The binder covered a surface made of a helical patch, several strands bearing aromatic side chains, and neighboring loops that mixed nonpolar and charged residues. This surface belonged to a Lactobacillaceae acetyltransferase, from a group that includes N-acetylases of ribosomal proteins.

Target sequence: MLKGSRVAVRPFELTDVEDYFAYAHLKQATLPAGMTPLKSQAAALEHIRRFAREKQDLALVYRQHVVGNIGVYPRDLSPLTGDDMTREIGYILHPHFWHRGFMTEGLRLVIDDQFHNGIQAVWAGVFPENIASINLLQRLGFDFQFEVPLPRGLTPDQPRNERYYRLLPNQFEK

The starting design was a minibinder of 66 residues that met the target with two helices, mainly the first.

Starting sequence: LKPLTWFEKQFLVRKYADAQESLHLLREKVKKSGFSGEEKQAIYDLIEKAKKEVLIFFSDIAEAFS

Computed backbone of the complex, before any changes:
């Protein structure tokens, strides 16, 4: 468990399903992250089982409730970079907890842990329209790298672009 | 073929991003290379073509499972 002043980050537990579904069924929370809102607690339970098994998606906890999630995923870097210690992050926060610095604190905990474990770069993709997320990434020290159109049929919305930002250890705003 | 789950879609998006990143980094290395300006432009054009083919390939995967 990674502990901050107000939030903690830990692996998901099967008992987290209700808290997870509370925001994972909301368009407001999921669509900015490229996720179709879940239609049932059964679907949420399938997600939680996978999260608990694979431990890539972590629970963001505030006052003993899960209020969001942070995923840390491996990337297969080209041999041209020579860097196979790279991760990509994704995150979702319950809308009731927006604008309180909770996700920023949670991401600092996770990213700091990744760099201490020898990760050399952290990447994030964000829709250009998601200004709040872009500001959050910039505040953490992420730099814009490139923007590309997304393939059709992989996200729930109209065809759109995704911007990719990268954070190196020497850029990290702890 | 069965429809893709959310997890399979997210996996494909990350692999698409990996491929586009590799082409982006190649362009940056070519920019800093000793190639002539004309040679660089020819390679940039080929890289842009490759980026379009990657986009089409991943869109075709998604369509095949729709």
């Amino acid at each position: 468990m990674l502990k901050g002043s107000r939030v903690a980050v830990r692996p998901f537990e099967l008992t987290d399903v209700e808290d997870y579904f509370a925001y994972a069924h909301l368009k407001q929370a999921t669509l900015p992250a490229g996720m179709t809102p879940l239609k049932s607690q059964a679907a949420a339970l399938e997600h939680i089982r996978r999260f608990a098994r694979e431990k890539q998606d972590l629970a963001l906890v505030y006052r003993q409730h899960v209020v969001g999630n942070i995923g840390v995923y491996p990337r297969d870097l080209s041999p041209l970079t020579g860097d196979d210690m790279t991760r990509e992050i994704g995150y979702i926060l319950h809308p009731h907890f927006w604008h309180r610095g909770f996700m920023t604190e949670g991401l600092r905990l996770v990213i700091d842990d990744q760099f201490h474990n020898g990760i050399q770069a952290v990447w994030a993709g964000v829709f250009p329209e998601n200004i709040a997320s872009i500001n959050l990434l910039q505040r953490l020290g992420f730099d814009f790298q490139f923007e590309v159109p997304l393939p059709r049929g992989l996200t729930p919305d109209q065809p759109r672009n995704e911007r990719y930002y990268r954070l190196l250890p020497n850029q990290f705003e702890k | 073929l069965k429809p893709l789950t959310w997890f399979e879609k997210q996996f494909l998006v990350r692999k698409y991003a990996d491929a586009q990143e590799s082409l982006h980094l190649l362009r940056e290395k070519v920019k800093k290379s000793g190639f002539s300006g004309e040679e660089k432009q020819a390679i940039y054009d080929l890289i842009e073509k490759a980026k379009k083919e990657v986009l089409i390939f991943f869109s075709d995967i998604a369509e095949a499972f729709s």

All structures were generated by a model, and effects on binding were predicted by scoring their interfaces, with nothing measured. Each variant was made from, and compared with, the best design so far, called the reference.

## Variant 1: L12K/V13N

L12K/V13N put polar side chains at adjacent positions in the binder's first helix, where leucine and valine had rested against target L154. Predicted affinity decreased, and the starting design remained the reference. Both new residues still touched L154, and N13 hydrogen-bonded to its backbone. That bond probably did not repay the loss of nonpolar cover around the leucine, although neither replacement was tested alone.

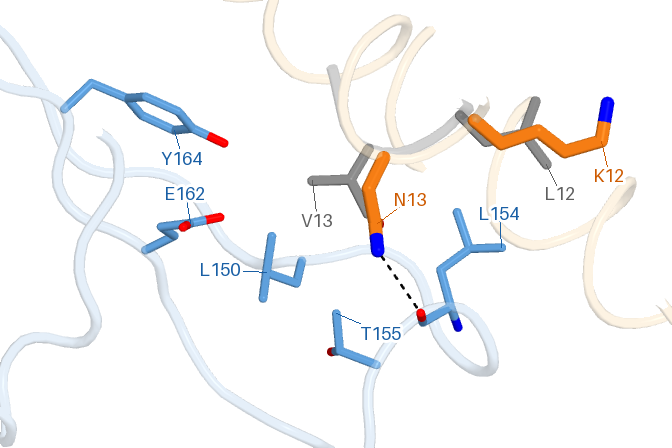
L12K and V13N near target L150, L154 and T155, with old side chains in gray, new ones in orange and target residues in blue. Here and below, any dashes link polar atoms that lie close in one sampled model; the text follows the consensus of the predictions, so the two can differ.

## Variant 2: F7K/F58L

Before F7K/F58L, binder F7 lay against H47, R50 and F51 in the target's helical patch, while F58, in the second helix, met target P151. The variant was a poorer predicted binder. L58 still reached P151, but K7 found no stable partner, and binder W6 lost target M35. Removing the ring at position 7 was the likelier cause.

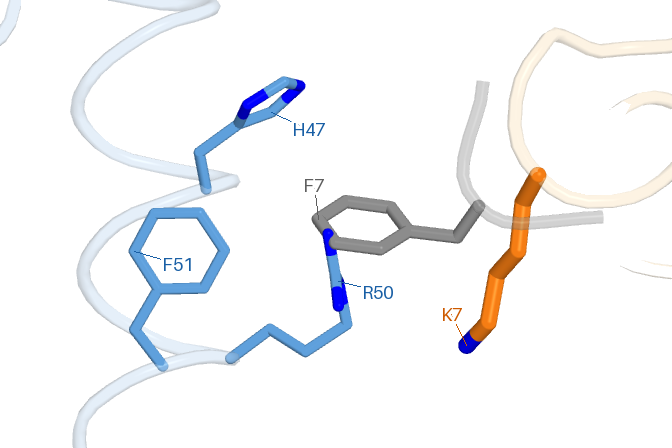
F7K beside target H47, R50 and F51.

## Variant 3: R14Q/D60S

R14Q/D60S removed two binder charges: R14 had contacted target Y73 and E88, and D60 had only grazed target R152. Predicted affinity was about the same, so the reference stayed. Q14 made only faint contact and S60 had no lasting partner, suggesting that neither original side chain was essential.

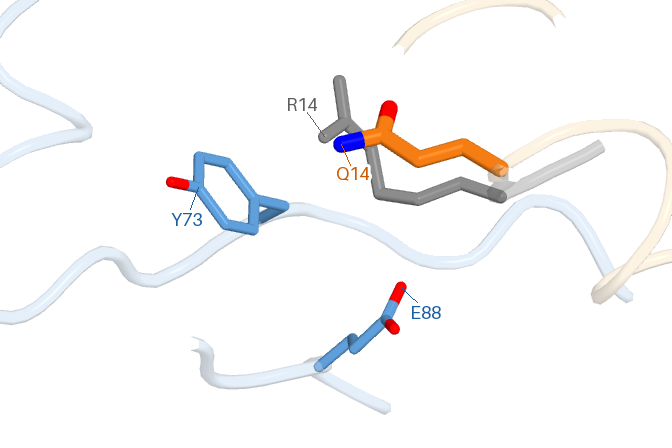
R14Q with target Y73 and E88.

## Variant 4: W6Y/A17G

W6Y/A17G reduced the size of two residues in the first helix. W6 had leaned on target M35 and H47, and A17 on target Y164. This variant was superior by the score and became the reference.

Y6 kept the tryptophan's partners, whereas G17 only brushed target R75, F146 and Y164. Nearby, binder D18 settled against R75, and binder Q20 against F146. Glycine usually destabilizes a helix, but losing the methyl group may have let this one sit closer to the target. The gain could not be assigned to either replacement alone.

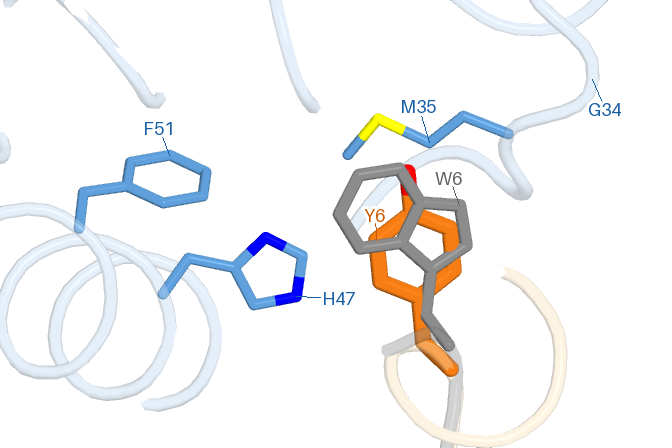
W6Y among target G34, M35, H47 and F51.

## Variant 5: L4M/F7E

L4M/F7E changed a binder loop residue that skimmed target L154, along with the ring that covered target H47, R50 and F51. Predicted affinity decreased sharply. M4 remained peripheral, while E7 formed a salt bridge with R50 but left H47 and F51 behind. An exposed ion pair was apparently a poor substitute for aromatic packing.

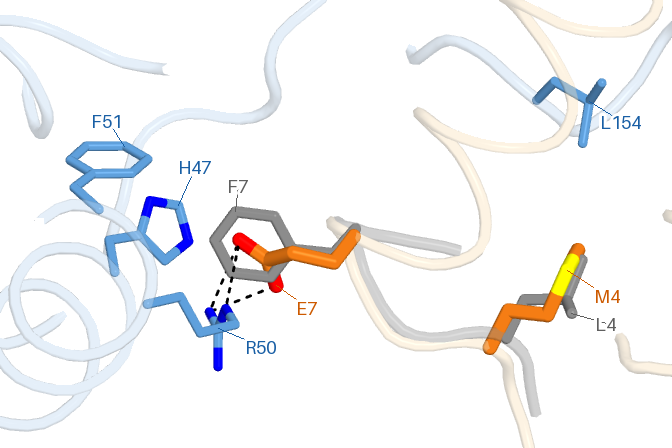
L4M and F7E with target H47, R50, F51 and L154.

## Variant 6: Y16F/A62L

Y16F/A62L altered both helices. Binder Y16 had lain along target V148, P149, L150 and P151 and hydrogen-bonded to the P149 backbone; binder A62 had touched target G153 and L154. The result was inferior by the score. F16 lost both the bond and the packing at P149, while L62 added contact with P151. The missing hydroxyl was a plausible cause, though the bulkier leucine may have contributed.

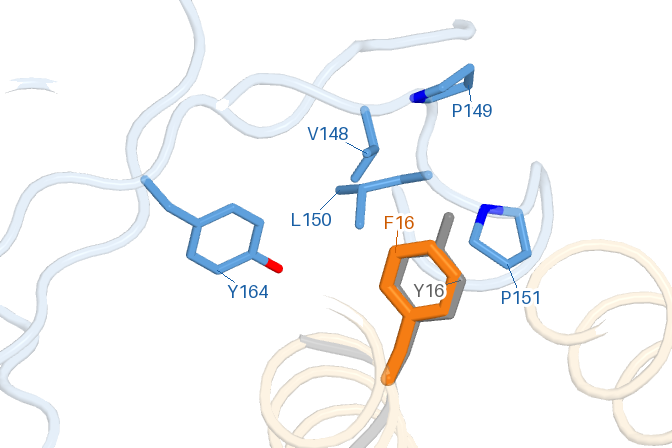
Y16F alongside target V148, P149, L150 and P151.

## Variant 7: D18L/Q20W

D18L/Q20W made the first helix more hydrophobic. D18 had formed a salt bridge with target R75 and a hydrogen bond to the target D76 backbone, while sitting near the negative charges of D76 and E88. Binder Q20 had touched target F146 and V148.

Predicted affinity hardly moved, and the reference was kept. L18 lay against target R75 and L77, and W20 against target V148 and P149. Nonpolar contact and relief from repulsion may have balanced the lost polar bonds.

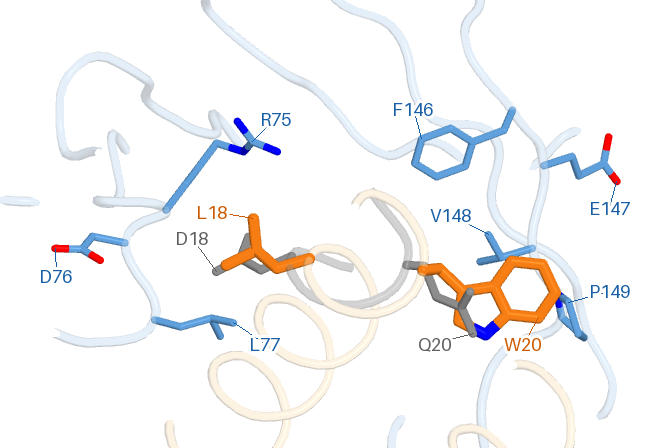
D18L and Q20W near target R75, L77, V148 and P149.

## Variant 8: F7R/Q10H

In F7R/Q10H, arginine replaced the ring facing target H47, R50 and F51, and histidine replaced a glutamine that scarcely reached target G34. This was a much poorer predicted binder. R7 touched only R50, bringing like charges together, and H10 made no persistent contact. Repulsion may have added to the cost, but the similar result with glutamate pointed to the missing ring.

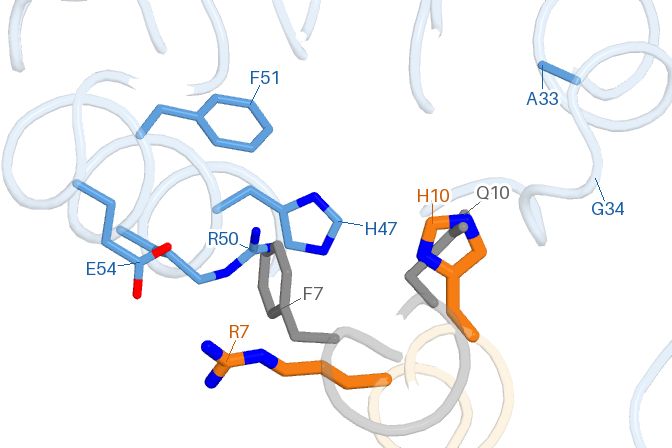
F7R and Q10H with target G34, H47, R50 and F51.

## Variant 9: Q10M/S22A

Q10M/S22A involved binder residues in light contact, Q10 with target G34 and S22 with target S78 and T81. The variant was level with the reference by the score and was not retained. M10 still only grazed G34, and A22 skimmed target L77 and L80. Neither position seemed to contribute much.

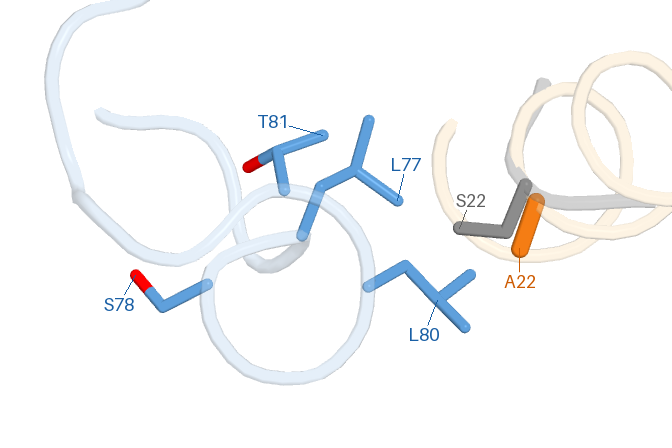
S22A near target L77, S78, L80 and T81.

## Variant 10: R14V/E21W

R14V/E21W exchanged charged residues for hydrophobic ones. Binder R14 had met target Y73 and E88. Binder E21 had fitted against target R75, W123 and F146, with a salt bridge to R75 and a hydrogen bond to W123. Predicted affinity decreased.

V14 barely reached R75. W21 spread across target L77, W123, Q145, F146 and Y164 but made neither polar bond, and binder D18 lost its bond to the target D76 backbone. The large ring may have disturbed the arrangement around R75, and valine's low helix propensity could also have mattered.

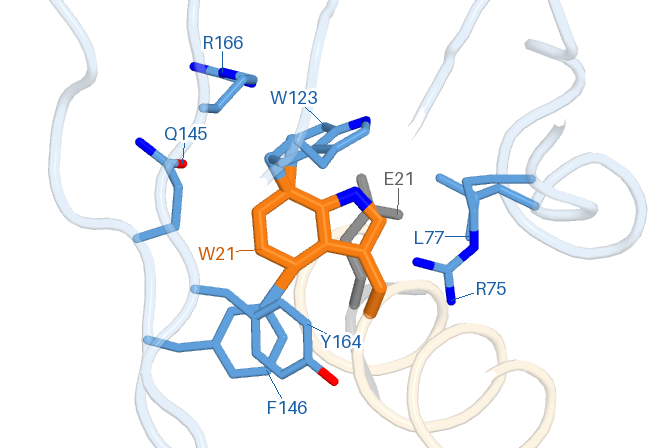
E21W among target R75, L77, W123, F146 and Y164.

## Variant 11: Y6E/Y16P

Y6E/Y16P replaced the binder tyrosine on target M35 and H47 and the one along target V148 to P151. The variant was far inferior by the score. It could not be placed reliably on the target, so no new contacts could explain the result. Proline lacks the amide hydrogen needed in mid-helix, and it may have distorted a binder already deprived of two interface rings.

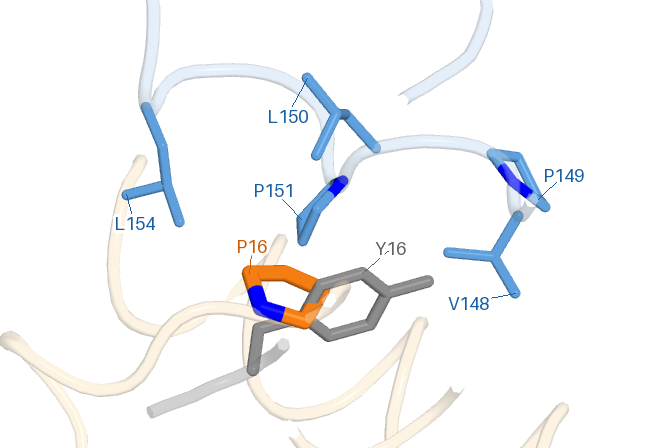
Y16P, with the variant laid onto the reference's pose, beside target V148 to P151 and L154.

## Variant 12: F7Q/Y16W

F7Q/Y16W changed the binder residues facing target H47, R50 and F51 and target V148 to P151, respectively. A large decrease in predicted affinity followed. Q7 hydrogen-bonded to H47 and touched R50 but lost F51. W16 extended to target E162 and Y164, yet lacked tyrosine's bond to the P149 backbone. The added contacts apparently could not offset these losses, whose separate costs were unresolved.

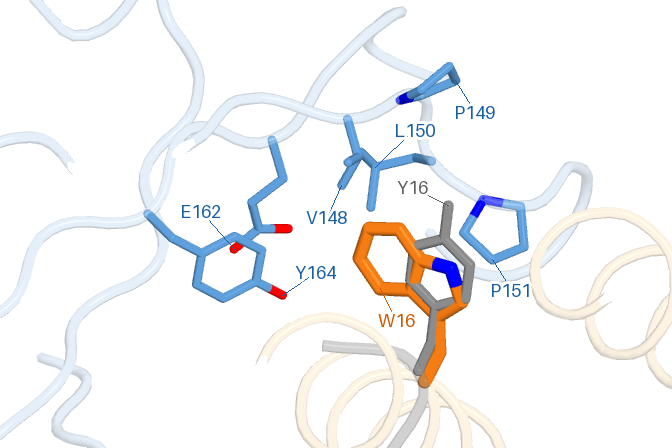
Y16W with target V148 to P151, E162 and Y164.

## Variant 13: S59N/A62V

In the second helix, S59N/A62V enlarged a serine at the fringe of target P151 and R152 and an alanine against target G153 and L154. Predicted affinity was essentially unchanged, and the reference stood. N59 contacted P151 and hydrogen-bonded to the R152 backbone, while V62 kept alanine's partners. The new bond may simply have replaced one to water.

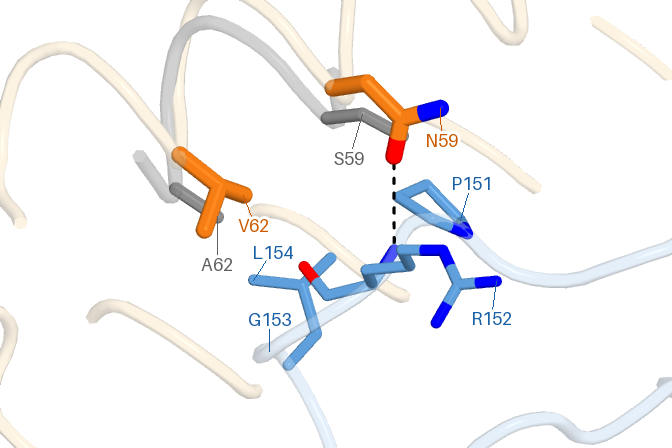
S59N and A62V beside target P151, R152, G153 and L154.

## Variant 14: K9I/D18W

K9I/D18W replaced a binder lysine lying on target L154 and the aspartate bonded to target R75 and D76. The variant was a comparable predicted binder and was set aside. I9 kept the L154 contact, W18 rested on R75, and binder Q10 gained a hydrogen bond to the target G34 backbone. As with leucine at position 18, shedding repulsion may have compensated for the lost salt bridge.

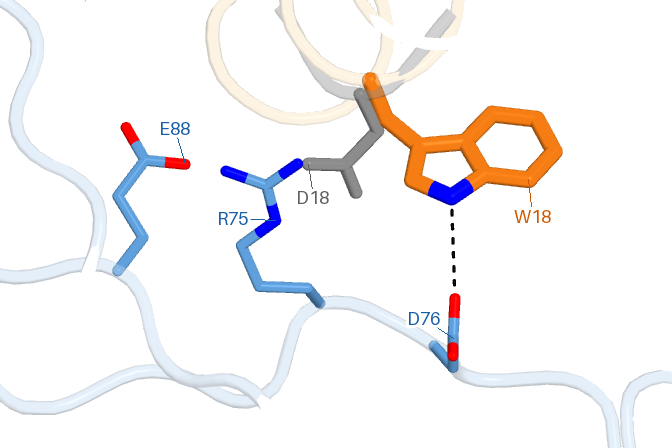
D18W near target R75, D76 and E88.

## Variant 15: Q20Y/H24A

Q20Y/H24A lay opposite a target strand, where binder Q20 had touched F146 and V148, and binder H24 had touched F146. By the score, this pair was inferior. Y20 kept glutamine's partners, but A24 no longer held the target, and binder E21 lost its hydrogen bond to target W123. The larger residue at position 20 seemingly did not make up for the missing histidine.

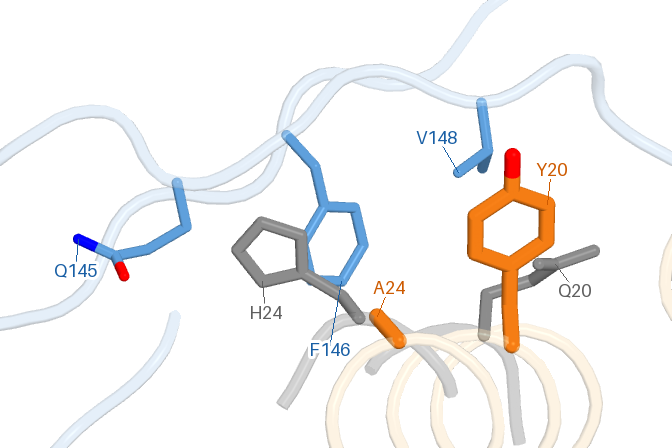
Q20Y and H24A opposite target Q145, F146 and V148.

## Variant 16: K15E/E21T

K15E/E21T changed two salt-bridging binder residues. K15 had paired with target D76, and E21 with target R75 while also contacting target W123 and F146. Predicted affinity increased, and this variant became the reference.

E15 had no regular target partner. T21 hydrogen-bonded to R75 and nestled among target R75, L77, W123 and F146, while binder D18 gained L77 and no longer sat close to the D76 charge. A compact, partly polar side chain may have suited this mixed site, though its effect was not separated from that of K15E.

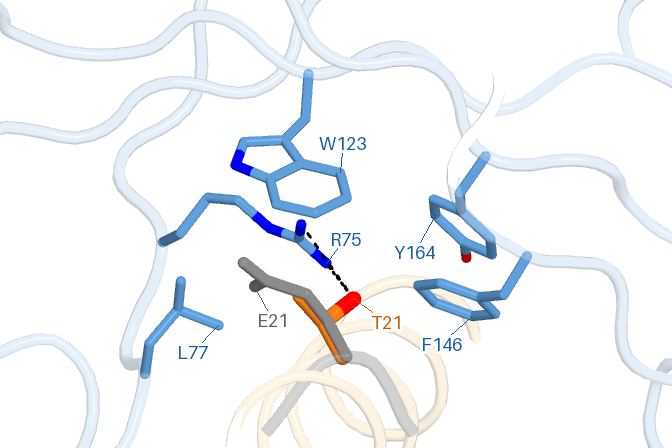
E21T among target R75, L77, W123 and F146.

## Variant 17: D18N/A62V

D18N/A62V neutralized the binder aspartate against target R75, D76 and L77 and enlarged the alanine on target G153 and L154. There was no appreciable change in predicted affinity, and neither replacement was carried forward. N18 traded the salt bridge for a hydrogen bond to R75 and still touched L77; V62 retained alanine's contacts. Removing a negative charge near target E88 may again have offset the lost attraction.

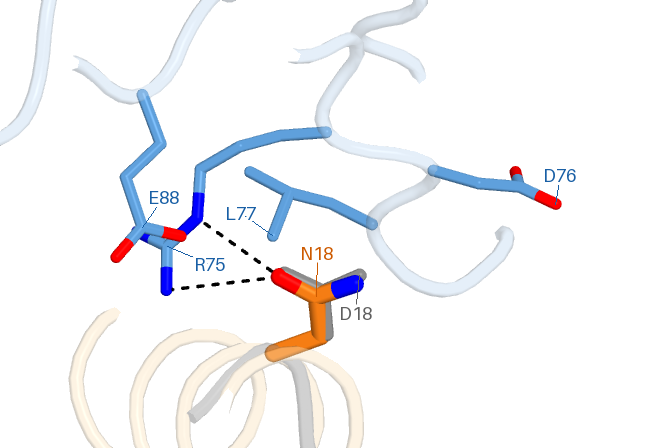
D18N with target R75, D76, L77 and E88.

## Variant 18: D18Y/Q20D

D18Y/Q20D removed the binder's charge beside target R75, D76 and L77 and introduced one where glutamine had met target F146 and V148. The outcome was a far poorer predicted binder.

Y18 lay along target R75 to S78 and hydrogen-bonded to the R75 backbone, while D20 kept only V148. Binder Y16, T21 and H24 lost packing against target P149, L77 and Q145, respectively. Since position 18 had tolerated other large residues, a short, charged aspartate against a nonpolar strand was the likelier cause, although tyrosine could also have shifted the helix.

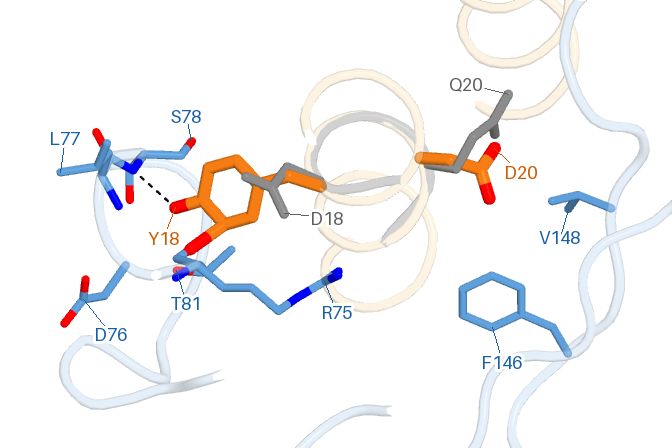
D18Y and Q20D near target R75 to S78, F146 and V148.

## What the predictions favored

The best design overall was variant 16, which carried W6Y/K15E/A17G/E21T. It was a far better predicted binder than the starting design, and its interface was modelled with confidence.

Final sequence: LKPLTYFEKQFLVREYGDAQTSLHLLREKVKKSGFSGEEKQAIYDLIEKAKKEVLIFFSDIAEAFS

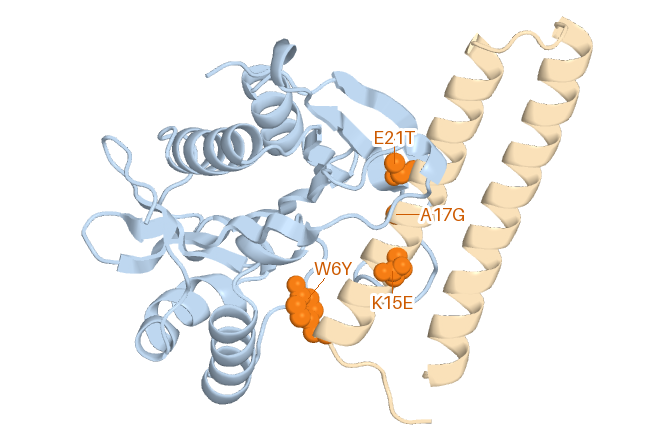
The whole final complex, with the target in pale blue, the binder in pale orange and side chains that differ from the start as orange spheres.

The predictions favored aromatic binder residues at separate sites: F7 on target H47, R50 and F51, with Y6 beside it, and Y16 along target V148 to P151, hydrogen-bonded to the backbone. Every variant that replaced F7 or Y16 was inferior by the score, although each also carried a second replacement. Nonpolar L12 and V13 appeared to suit target L154, and binder Q20 and H24 covered the strand around target F146.

Near target R75, the favored designs had small residues: G17, whose backbone hydrogen-bonded to that arginine in the final model, and T21, which combined a hydrogen bond with nonpolar packing. Binder positions 9, 10, 18, 22, 59 and 60 accepted at least some replacements with little predicted effect.

The comparisons argued against charged or polar residues at position 7, polar residues around target L154, proline or a missing hydroxyl at position 16, and, more tentatively, aspartate at 20, a bulky ring at 21 and truncation at 24. They favored preserving the aromatic packing and a close helical fit over simply adding contacts or salt bridges.